Side-chain changes in a nanobody against Cullin-associated NEDD8-dissociated protein 1

The target is Cullin-associated NEDD8-dissociated protein 1 from Mesangiospermae.

Target sequence: MSLPDHYDVKMPCHLILSKLADKCPSAVLAVLDSLVDPLQKTINFKPKQDAVKQEVDRNEDMIRSALRAIASLNRISGGDCSHKFKNLMTEISRSPALSEKYYSIRNE

Starting nanobody, numbered sequentially along the chain: QVQLQESGGGLVQAGGSLRLSCAASGSSSSPVGMGWYRQAPGKQREFVAISLEDLTLYAGSVKGRFTISRDNAKNTVYLQMNSLEPEDTAVYYCNVFVGNNEYWGQGTQVTVSA

The two are predicted to dock like this:
């Protein structure tokens, strides 16, 4: 099961998952593994070198939206979360660019 | 203005079934997510189920007994409730997301008698 790829659908989906993490953590945790691959794909997507500013800005918004959802998932997952999700968090921590964005979101 | 029309509630004996419906109208965009919450007397509103594109989520207490489905042509979400128990007695609220905006129905009463 995967999240949609469209900007107009993916960003609302990230928001809904963040809200559900607050309202019913157990329901979100039950599907946590299915969320990892779409979220990983989203935060690692690079616009083409010749992308215009609007496309670059939209991709930045999408990455930040996904990182906000990941922060909500991390908050509710605790120490016994899935191996897949732990690997995603490790990937973020090892990437200076993603880590900087992630901490910026956490400090908002 | 988005409007939600809920139906399908009522009184049923334990072990029985009901199907709730919620139709969304007044939006130029299809809902991103459609789902259900419920509130029993004296309790906080709790999540039941949501259909979020091709992802479905259920509260643990209803998983295996309730099935959520959508008819995207009608912007309608359904909740098939089987093997109903007295603990399922509550007002059930339709919950719909159009873009980033969240909307709630007026609620429909479900009563499960022993």
């Amino acid at each position: 099961m995967s999240l949609p790829d469209h900007y107009d659908v993916k960003m609302p989906c990230h928001l809904i998952l963040s809200k559900l993490a607050d309202k019913c953590p157990s329901a979100v945790l039950a599907v946590l593994d299915s969320l990892v691959d779409p979220l990983q794909k989203t935060i690692n997507f690079k616009p083409k070198q010749d992308a215009v500013k609007q496309e670059v800005d939209r991709n930045e918004d999408m990455i930040r939206s996904a990182l906000r959802a990941i922060a909500s998932l991390n908050r509710i997952s605790g120490g016994d979360c899935s191996h897949k999700f732990k690997n995603l968090m490790t990937e973020i921590s090892r990437s200076p660019a993603l880590s900087e964005k992630y901490y910026s979101i956490r400090n908002e | 203005q988005v409007q939600l029309q809920e139906s399908g509630g009522g009184l049923v004996q334990a072990g029985g079934s009901l199907r709730l419906s919620c139709a969304a109208s007044g939006s130029s965009s299809s809902p991103v997510g459609m789902g259900w919450y419920r509130q029993a007397p004296g309790k906080q509103r709790e999540f039941v189920a949501i259909s979020l594109e091709d992802l479905t989520l259920y509260a643990g207490s209803v998983k295996g007994r309730f099935t959520i489905s959508r008819d995207n042509a009608k912007n309608t979400v359904y909740l098939q409730m089987n093997s109903l128990e007295p603990e399922d007695t509550a007002v059930y609220y339709c919950n719909v997301f159009v873009g980033n905006n969240e909307y709630w129905g007026q609620g429909t009463q479900v009563t499960v008698s022993a």

Every structure and effect on binding described here is computed rather than measured.

Trial 1 gives the nanobody asparagine in place of Leu52 in CDR2, plus tyrosine in place of Gly99 and glutamine in place of Glu102 in CDR3. Predicted affinity decreases sharply. Originally, Leu52 rests against target Cys13, Ile16 and Leu17, Gly99 grazes target Pro12, and Glu102 forms a salt bridge with target Lys19. The variant cannot be placed reliably, so lost hydrophobic packing and lost charge pairing are only possible causes. The starting sequence remains the working design.

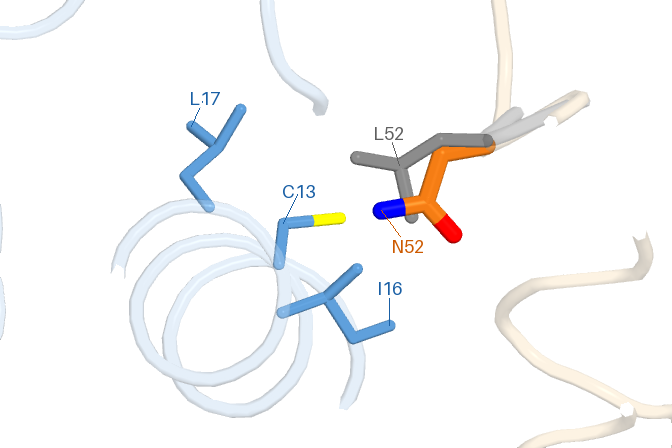
Asparagine (orange) in place of Leu52 (gray), overlaid on the earlier pose beside target Cys13, Ile16 and Leu17 (blue). Here and below, any dashes link polar atoms that lie close in one sampled model; a bond that most other predictions lack is treated as absent in the text.

Trial 2, isoleucine in place of Val32 in CDR1, is disfavored by the calculation. Both side chains meet target Pro12 and Ile16, and binder Ile50 even gains contact with target Leu20, so the contacts do not explain the loss. Valine stays.

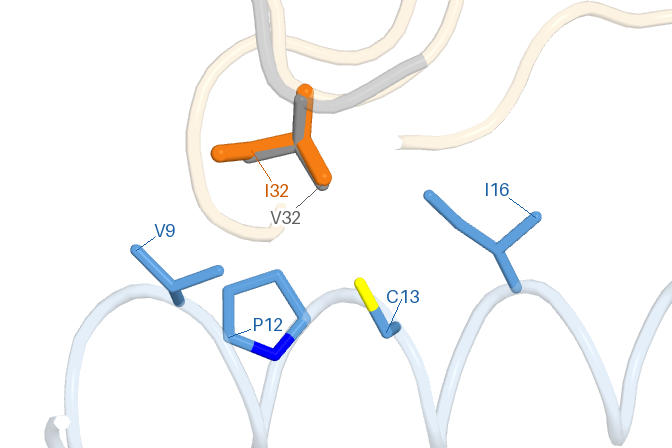
Isoleucine in place of Val32, with target Val9, Pro12, Cys13 and Ile16.

Trial 3 puts tyrosine in place of Asn100 in CDR3 and is predicted to be beneficial. Asparagine reaches only Leu15 on the target, whereas tyrosine also covers Met11 and Pro12. These residues form a nonpolar patch on one helix, which probably suits a broad aromatic ring better than a short polar amide. Tyr100 enters the working design.

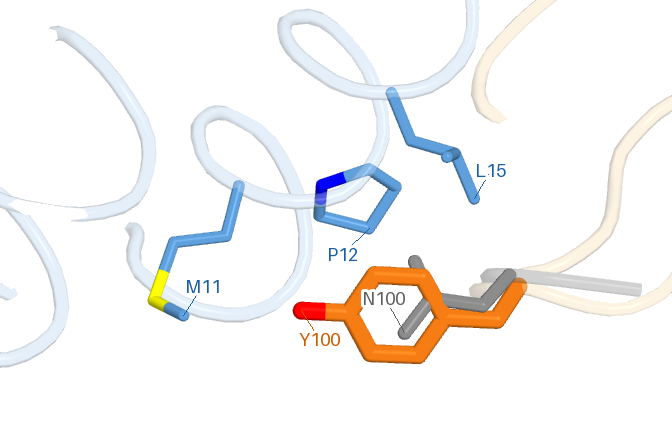
Tyrosine in place of Asn100, with target Met11, Pro12 and Leu15.

In trial 4, with isoleucine in place of Phe97 in CDR3, the nanobody is predicted to bind more weakly. Phenylalanine spans target Ile16 and Lys19, while isoleucine keeps only Ile16. The smaller side chain may be unable to reach the hydrocarbon stretch of the lysine, and the change is dropped.

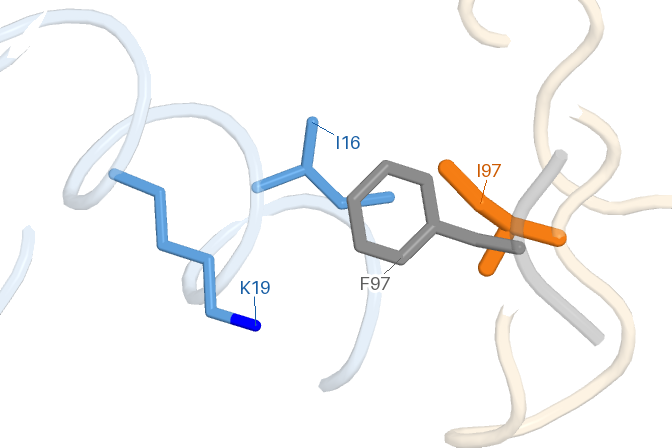
Isoleucine in place of Phe97, with target Ile16 and Lys19.

Trial 5, isoleucine in place of Tyr100, is predicted to be strongly deleterious. Contact with target Pro12 and Leu15 survives, but Met11 is lost. This suggests that hydrophobicity alone is insufficient here and that the ring's reach matters.

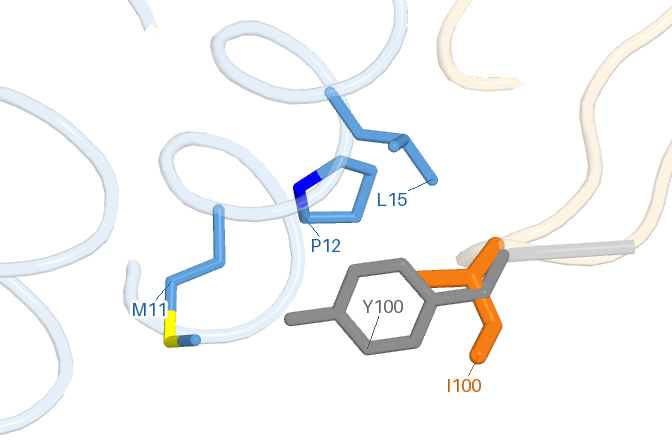
Isoleucine in place of Tyr100, with target Met11, Pro12 and Leu15.

Trial 6 tries leucine in place of Tyr100, and predicted affinity decreases. Leucine likewise holds target Pro12 and Leu15 and misses Met11. Binder Tyr37, in the framework, picks up target Lys23, which might help explain why the loss is milder than with isoleucine. The working design keeps tyrosine.

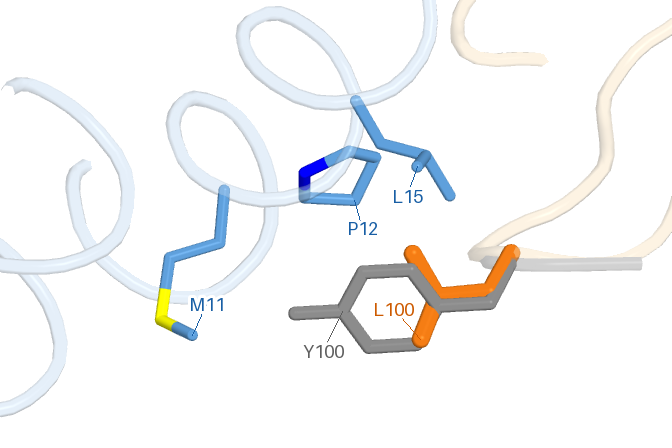
Leucine in place of Tyr100, with target Met11, Pro12 and Leu15.

Trial 7, isoleucine in place of Leu57 in CDR2, is favored by the calculation. Leucine lies against target Val28 and Val31, and isoleucine keeps Val31 while trading Val28 for Ala27. Since the two side chains are the same size, the gain probably comes from shape, with branching near the backbone fitting this helical surface better. Ile57 is carried forward.

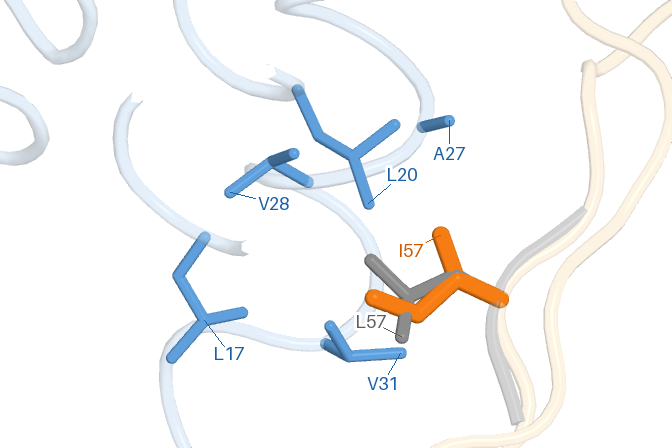
Isoleucine in place of Leu57, with target residues including Ala27, Val28 and Val31.

Trial 8 combines glycine in place of Asp54 in CDR2 with tryptophan in place of Phe97 and isoleucine in place of Val98 in CDR3. The variant is predicted to bind more tightly. Binder positions 54 and 98 make no persistent target contact before or after, while tryptophan meets target Ile16 and Lys19 just as phenylalanine does. A larger ring over the same patch is a plausible explanation, but this trial cannot assign credit to any one change. All three join the working design.

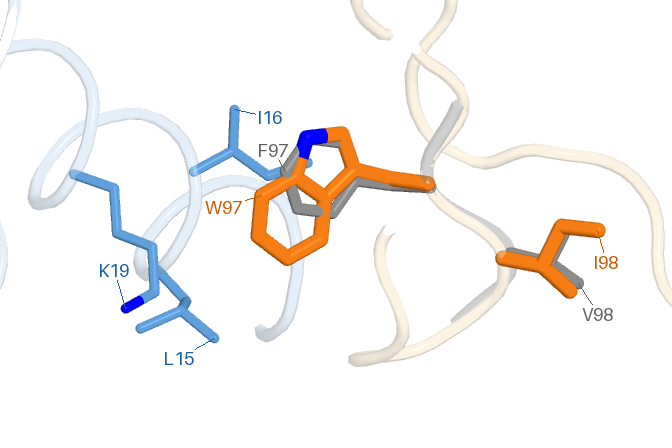
Tryptophan in place of Phe97 and isoleucine in place of Val98, with target Leu15, Ile16 and Lys19.

Trial 9, valine in place of Ile57, is predicted to be neutral. Valine lets go of target Val31 but retains Ala27. Taken with the leucine comparison, this suggests that a beta-branched side chain against Ala27 matters more than reaching Val31. Ile57 stays.

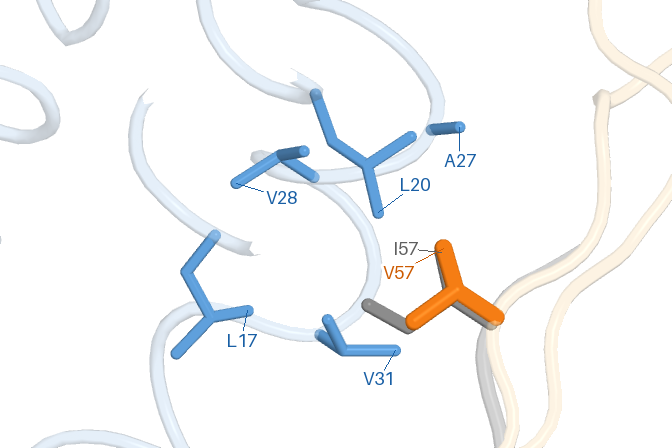
Valine in place of Ile57, with target residues including Ala27, Val28 and Val31.

Trial 10 brings glycine in place of Val32, along with proline in place of Thr56 and phenylalanine in place of Tyr58 in CDR2. Predicted affinity is essentially unchanged. Val32, by now packed only against target Pro12, gives way to a glycine that skims target Val9 and Cys13. Binder positions 56 and 58 remain in marginal contact with target Val31 and Ala27, respectively. Elsewhere, binder Leu52 gains target Cys13 and binder Tyr37 loses target Lys23, so gains and losses may cancel. None of the changes is kept.

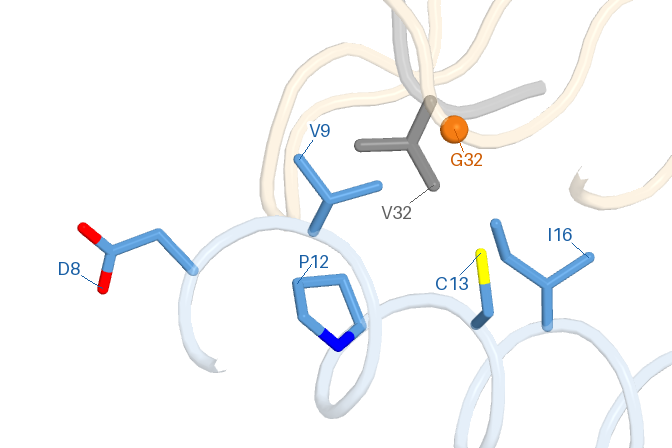
Glycine in place of Val32, with target residues including Val9, Pro12 and Cys13.

In trial 11, serine in place of Glu53 in CDR2 is neither favored nor disfavored by the calculation. Glutamate leans on target Val9, while serine only brushes target Met1, Val9 and Cys13. Neither the charge nor the packing seems to contribute much, though the working design retains Glu53.

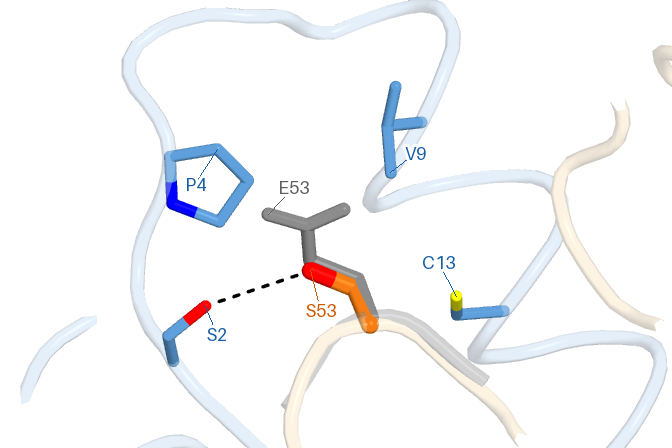
Serine in place of Glu53, with target Ser2, Pro4, Val9 and Cys13.

Trial 12 introduces tyrosine in place of Ile57, aspartate in place of Tyr58 and serine in place of Glu102. The calculation strongly disfavors the set, and it is discarded. Beforehand, Ile57 sits against target Ala27 and Val31, Tyr58 grazes Ala27, and Glu102 has only a glancing contact with target Lys23. No dependable pose emerges for the variant. A bulky ring and a new charge beside a nonpolar surface could both be unwelcome, but their effects cannot be separated.

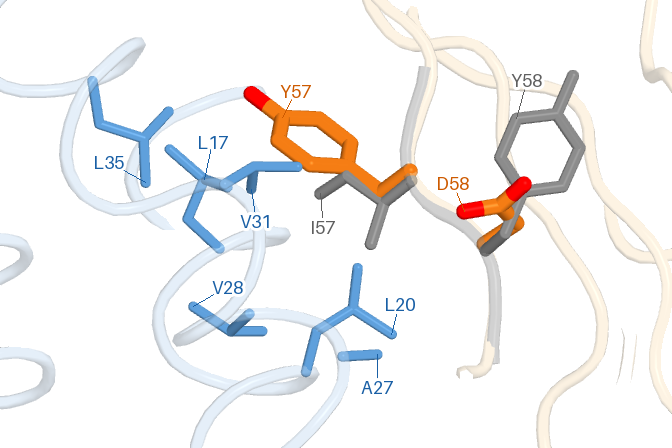
Tyrosine in place of Ile57 and aspartate in place of Tyr58, overlaid on the earlier pose near target Ala27, Val28 and Val31.

With proline in place of Tyr100 in trial 13, the nanobody is predicted to bind more weakly. Packing across target Met11, Pro12 and Leu15 dwindles to light contact with the latter two, presumably because proline is too compact to cover the patch. Binder Trp97 gains target Leu15 without making up the difference.

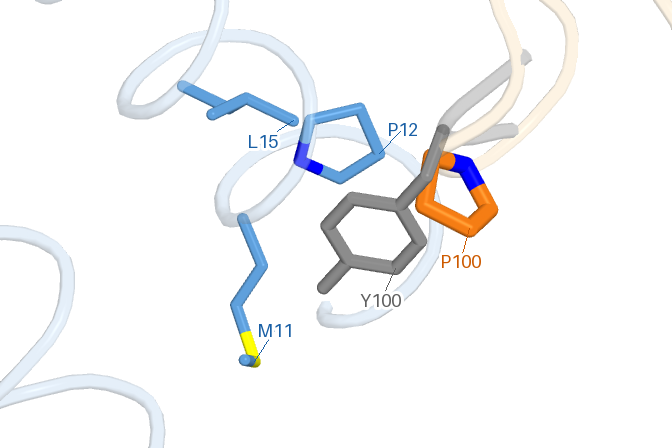
Proline in place of Tyr100, with target Met11, Pro12 and Leu15.

Trial 14, valine in place of Tyr100, is predicted to be deleterious. Valine keeps target Leu15 but loses Met11 and Pro12, and binder Tyr37 loses target Lys23. Short reach again seems responsible, although the contacts do not explain why valine fares better than isoleucine. Tyr100 stays.

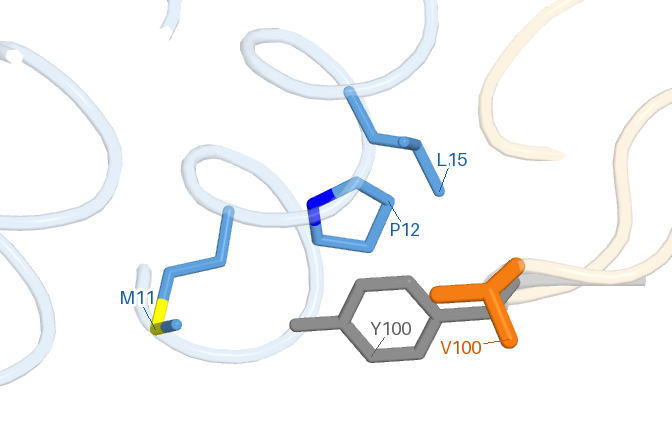
Valine in place of Tyr100, with target Met11, Pro12 and Leu15.

Trial 15 has isoleucine in place of Val32, leucine in place of Tyr58 and histidine in place of Tyr100. Predicted affinity decreases greatly. Ile32 adds target Val9 and Ile16 to Pro12, binder Ile50 gains target Leu20, and position 58 still just skims target Ala27. Histidine holds target Pro12 and Leu15 but misses Met11. The result fits the earlier losses at positions 32 and 100, and shows that extra contacts need not improve a design. The set is dropped.

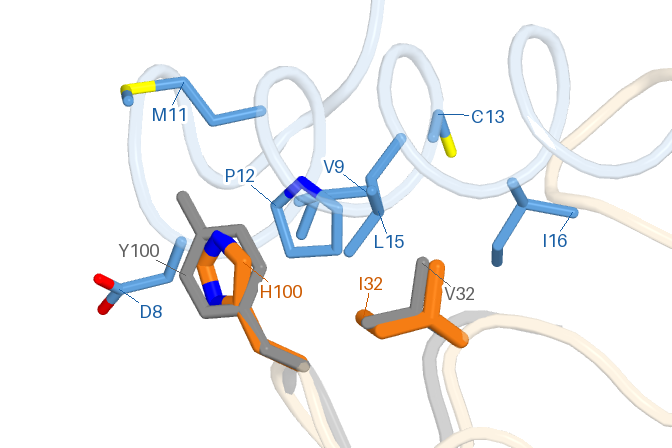
Isoleucine in place of Val32 and histidine in place of Tyr100, with target residues including Val9, Met11, Pro12, Leu15 and Ile16.

Trial 16 puts methionine in place of Val32, and the variant is predicted to bind much more weakly. Methionine keeps target Pro12 and adds Cys13, while binder Tyr37 loses target Lys23. With isoleucine also disfavored and glycine tolerated in combination, a reasonable inference is that anything larger than valine disturbs how the helix seats. Val32 stays.

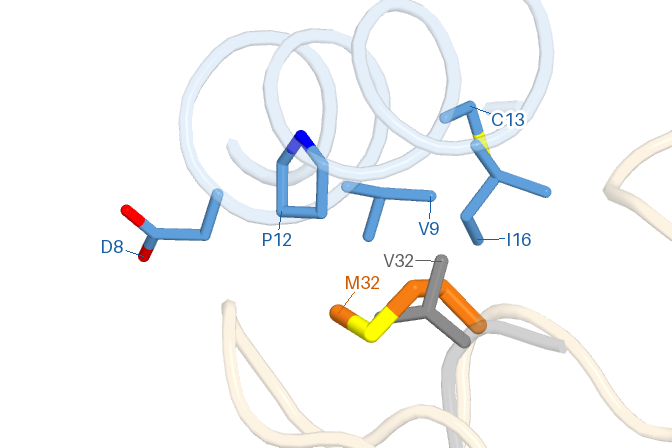
Methionine in place of Val32, with target residues including Pro12, Cys13 and Ile16.

Trial 17 combines phenylalanine in place of Val32, arginine in place of Gly99 and asparagine in place of Tyr100. Together they are predicted to be highly deleterious. In the working design, Val32 and Tyr100 both press on target Pro12, Gly99 grazes it, and Tyr100 also covers target Met11 and Leu15. The variant's placement is uncertain, but crowding around Pro12 and removal of the tyrosine ring may both contribute. The working design is unchanged.

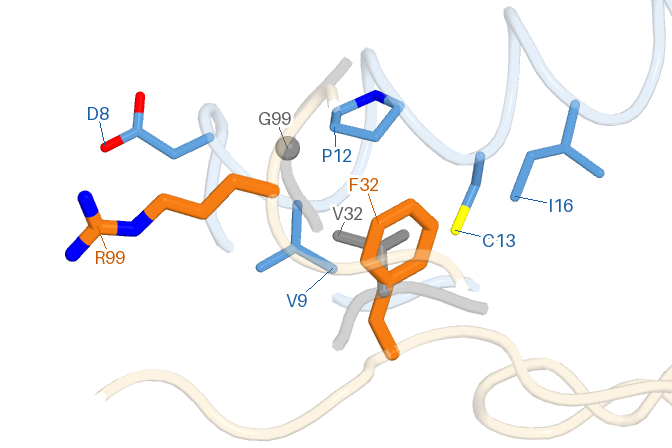
Phenylalanine in place of Val32 and arginine in place of Gly99, overlaid on the earlier pose near target Val9, Pro12 and Ile16.

The best design overall comes from trial 8 and differs from the start by Gly54, Ile57, Trp97, Ile98 and Tyr100. It is predicted to bind much more tightly than the starting nanobody, and its interface is modelled with confidence.

Final sequence: QVQLQESGGGLVQAGGSLRLSCAASGSSSSPVGMGWYRQAPGKQREFVAISLEGLTIYAGSVKGRFTISRDNAKNTVYLQMNSLEPEDTAVYYCNVWIGYNEYWGQGTQVTVSA

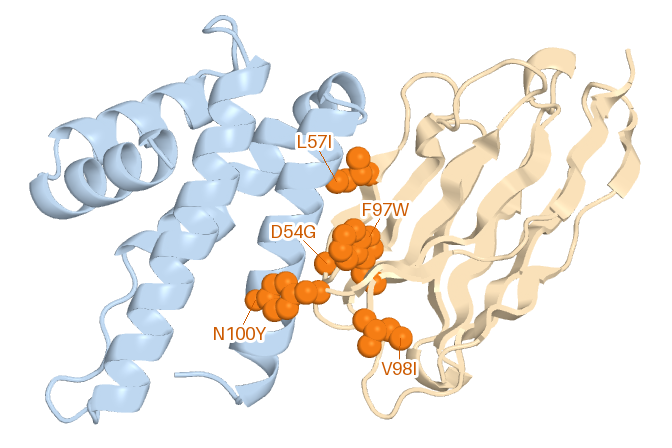
The whole final complex, with the target pale blue, the binder pale orange and side chains that differ from the start as orange spheres.

The predictions favor a binder that covers this target's largely nonpolar helical surface with well-fitted hydrophobic and aromatic side chains. In CDR3, that means tyrosine at 100, the only residue there seen to span target Met11, Pro12 and Leu15, and an aromatic ring at 97 across target Ile16 and Lys19. In CDR2, they favor isoleucine or valine at 57 against target Ala27, and in CDR1 a residue no larger than valine at 32 beside target Pro12.

The modelled interface also pairs binder Phe47 with target Leu20, Cys24 and Ala27, binder Leu52 with target Ile16 and Leu17, binder Leu55 with target Leu35, and binder Tyr37 with target Lys23, though none of these is tested alone. Binder position 53 tolerates serine. The calculations argue against added bulk at 32 and against shorter aliphatic side chains at 97 or 100. A polar residue at 52, a large ring at 57 and a negative charge at 58 also warrant caution, although each appears only within a disfavored combination.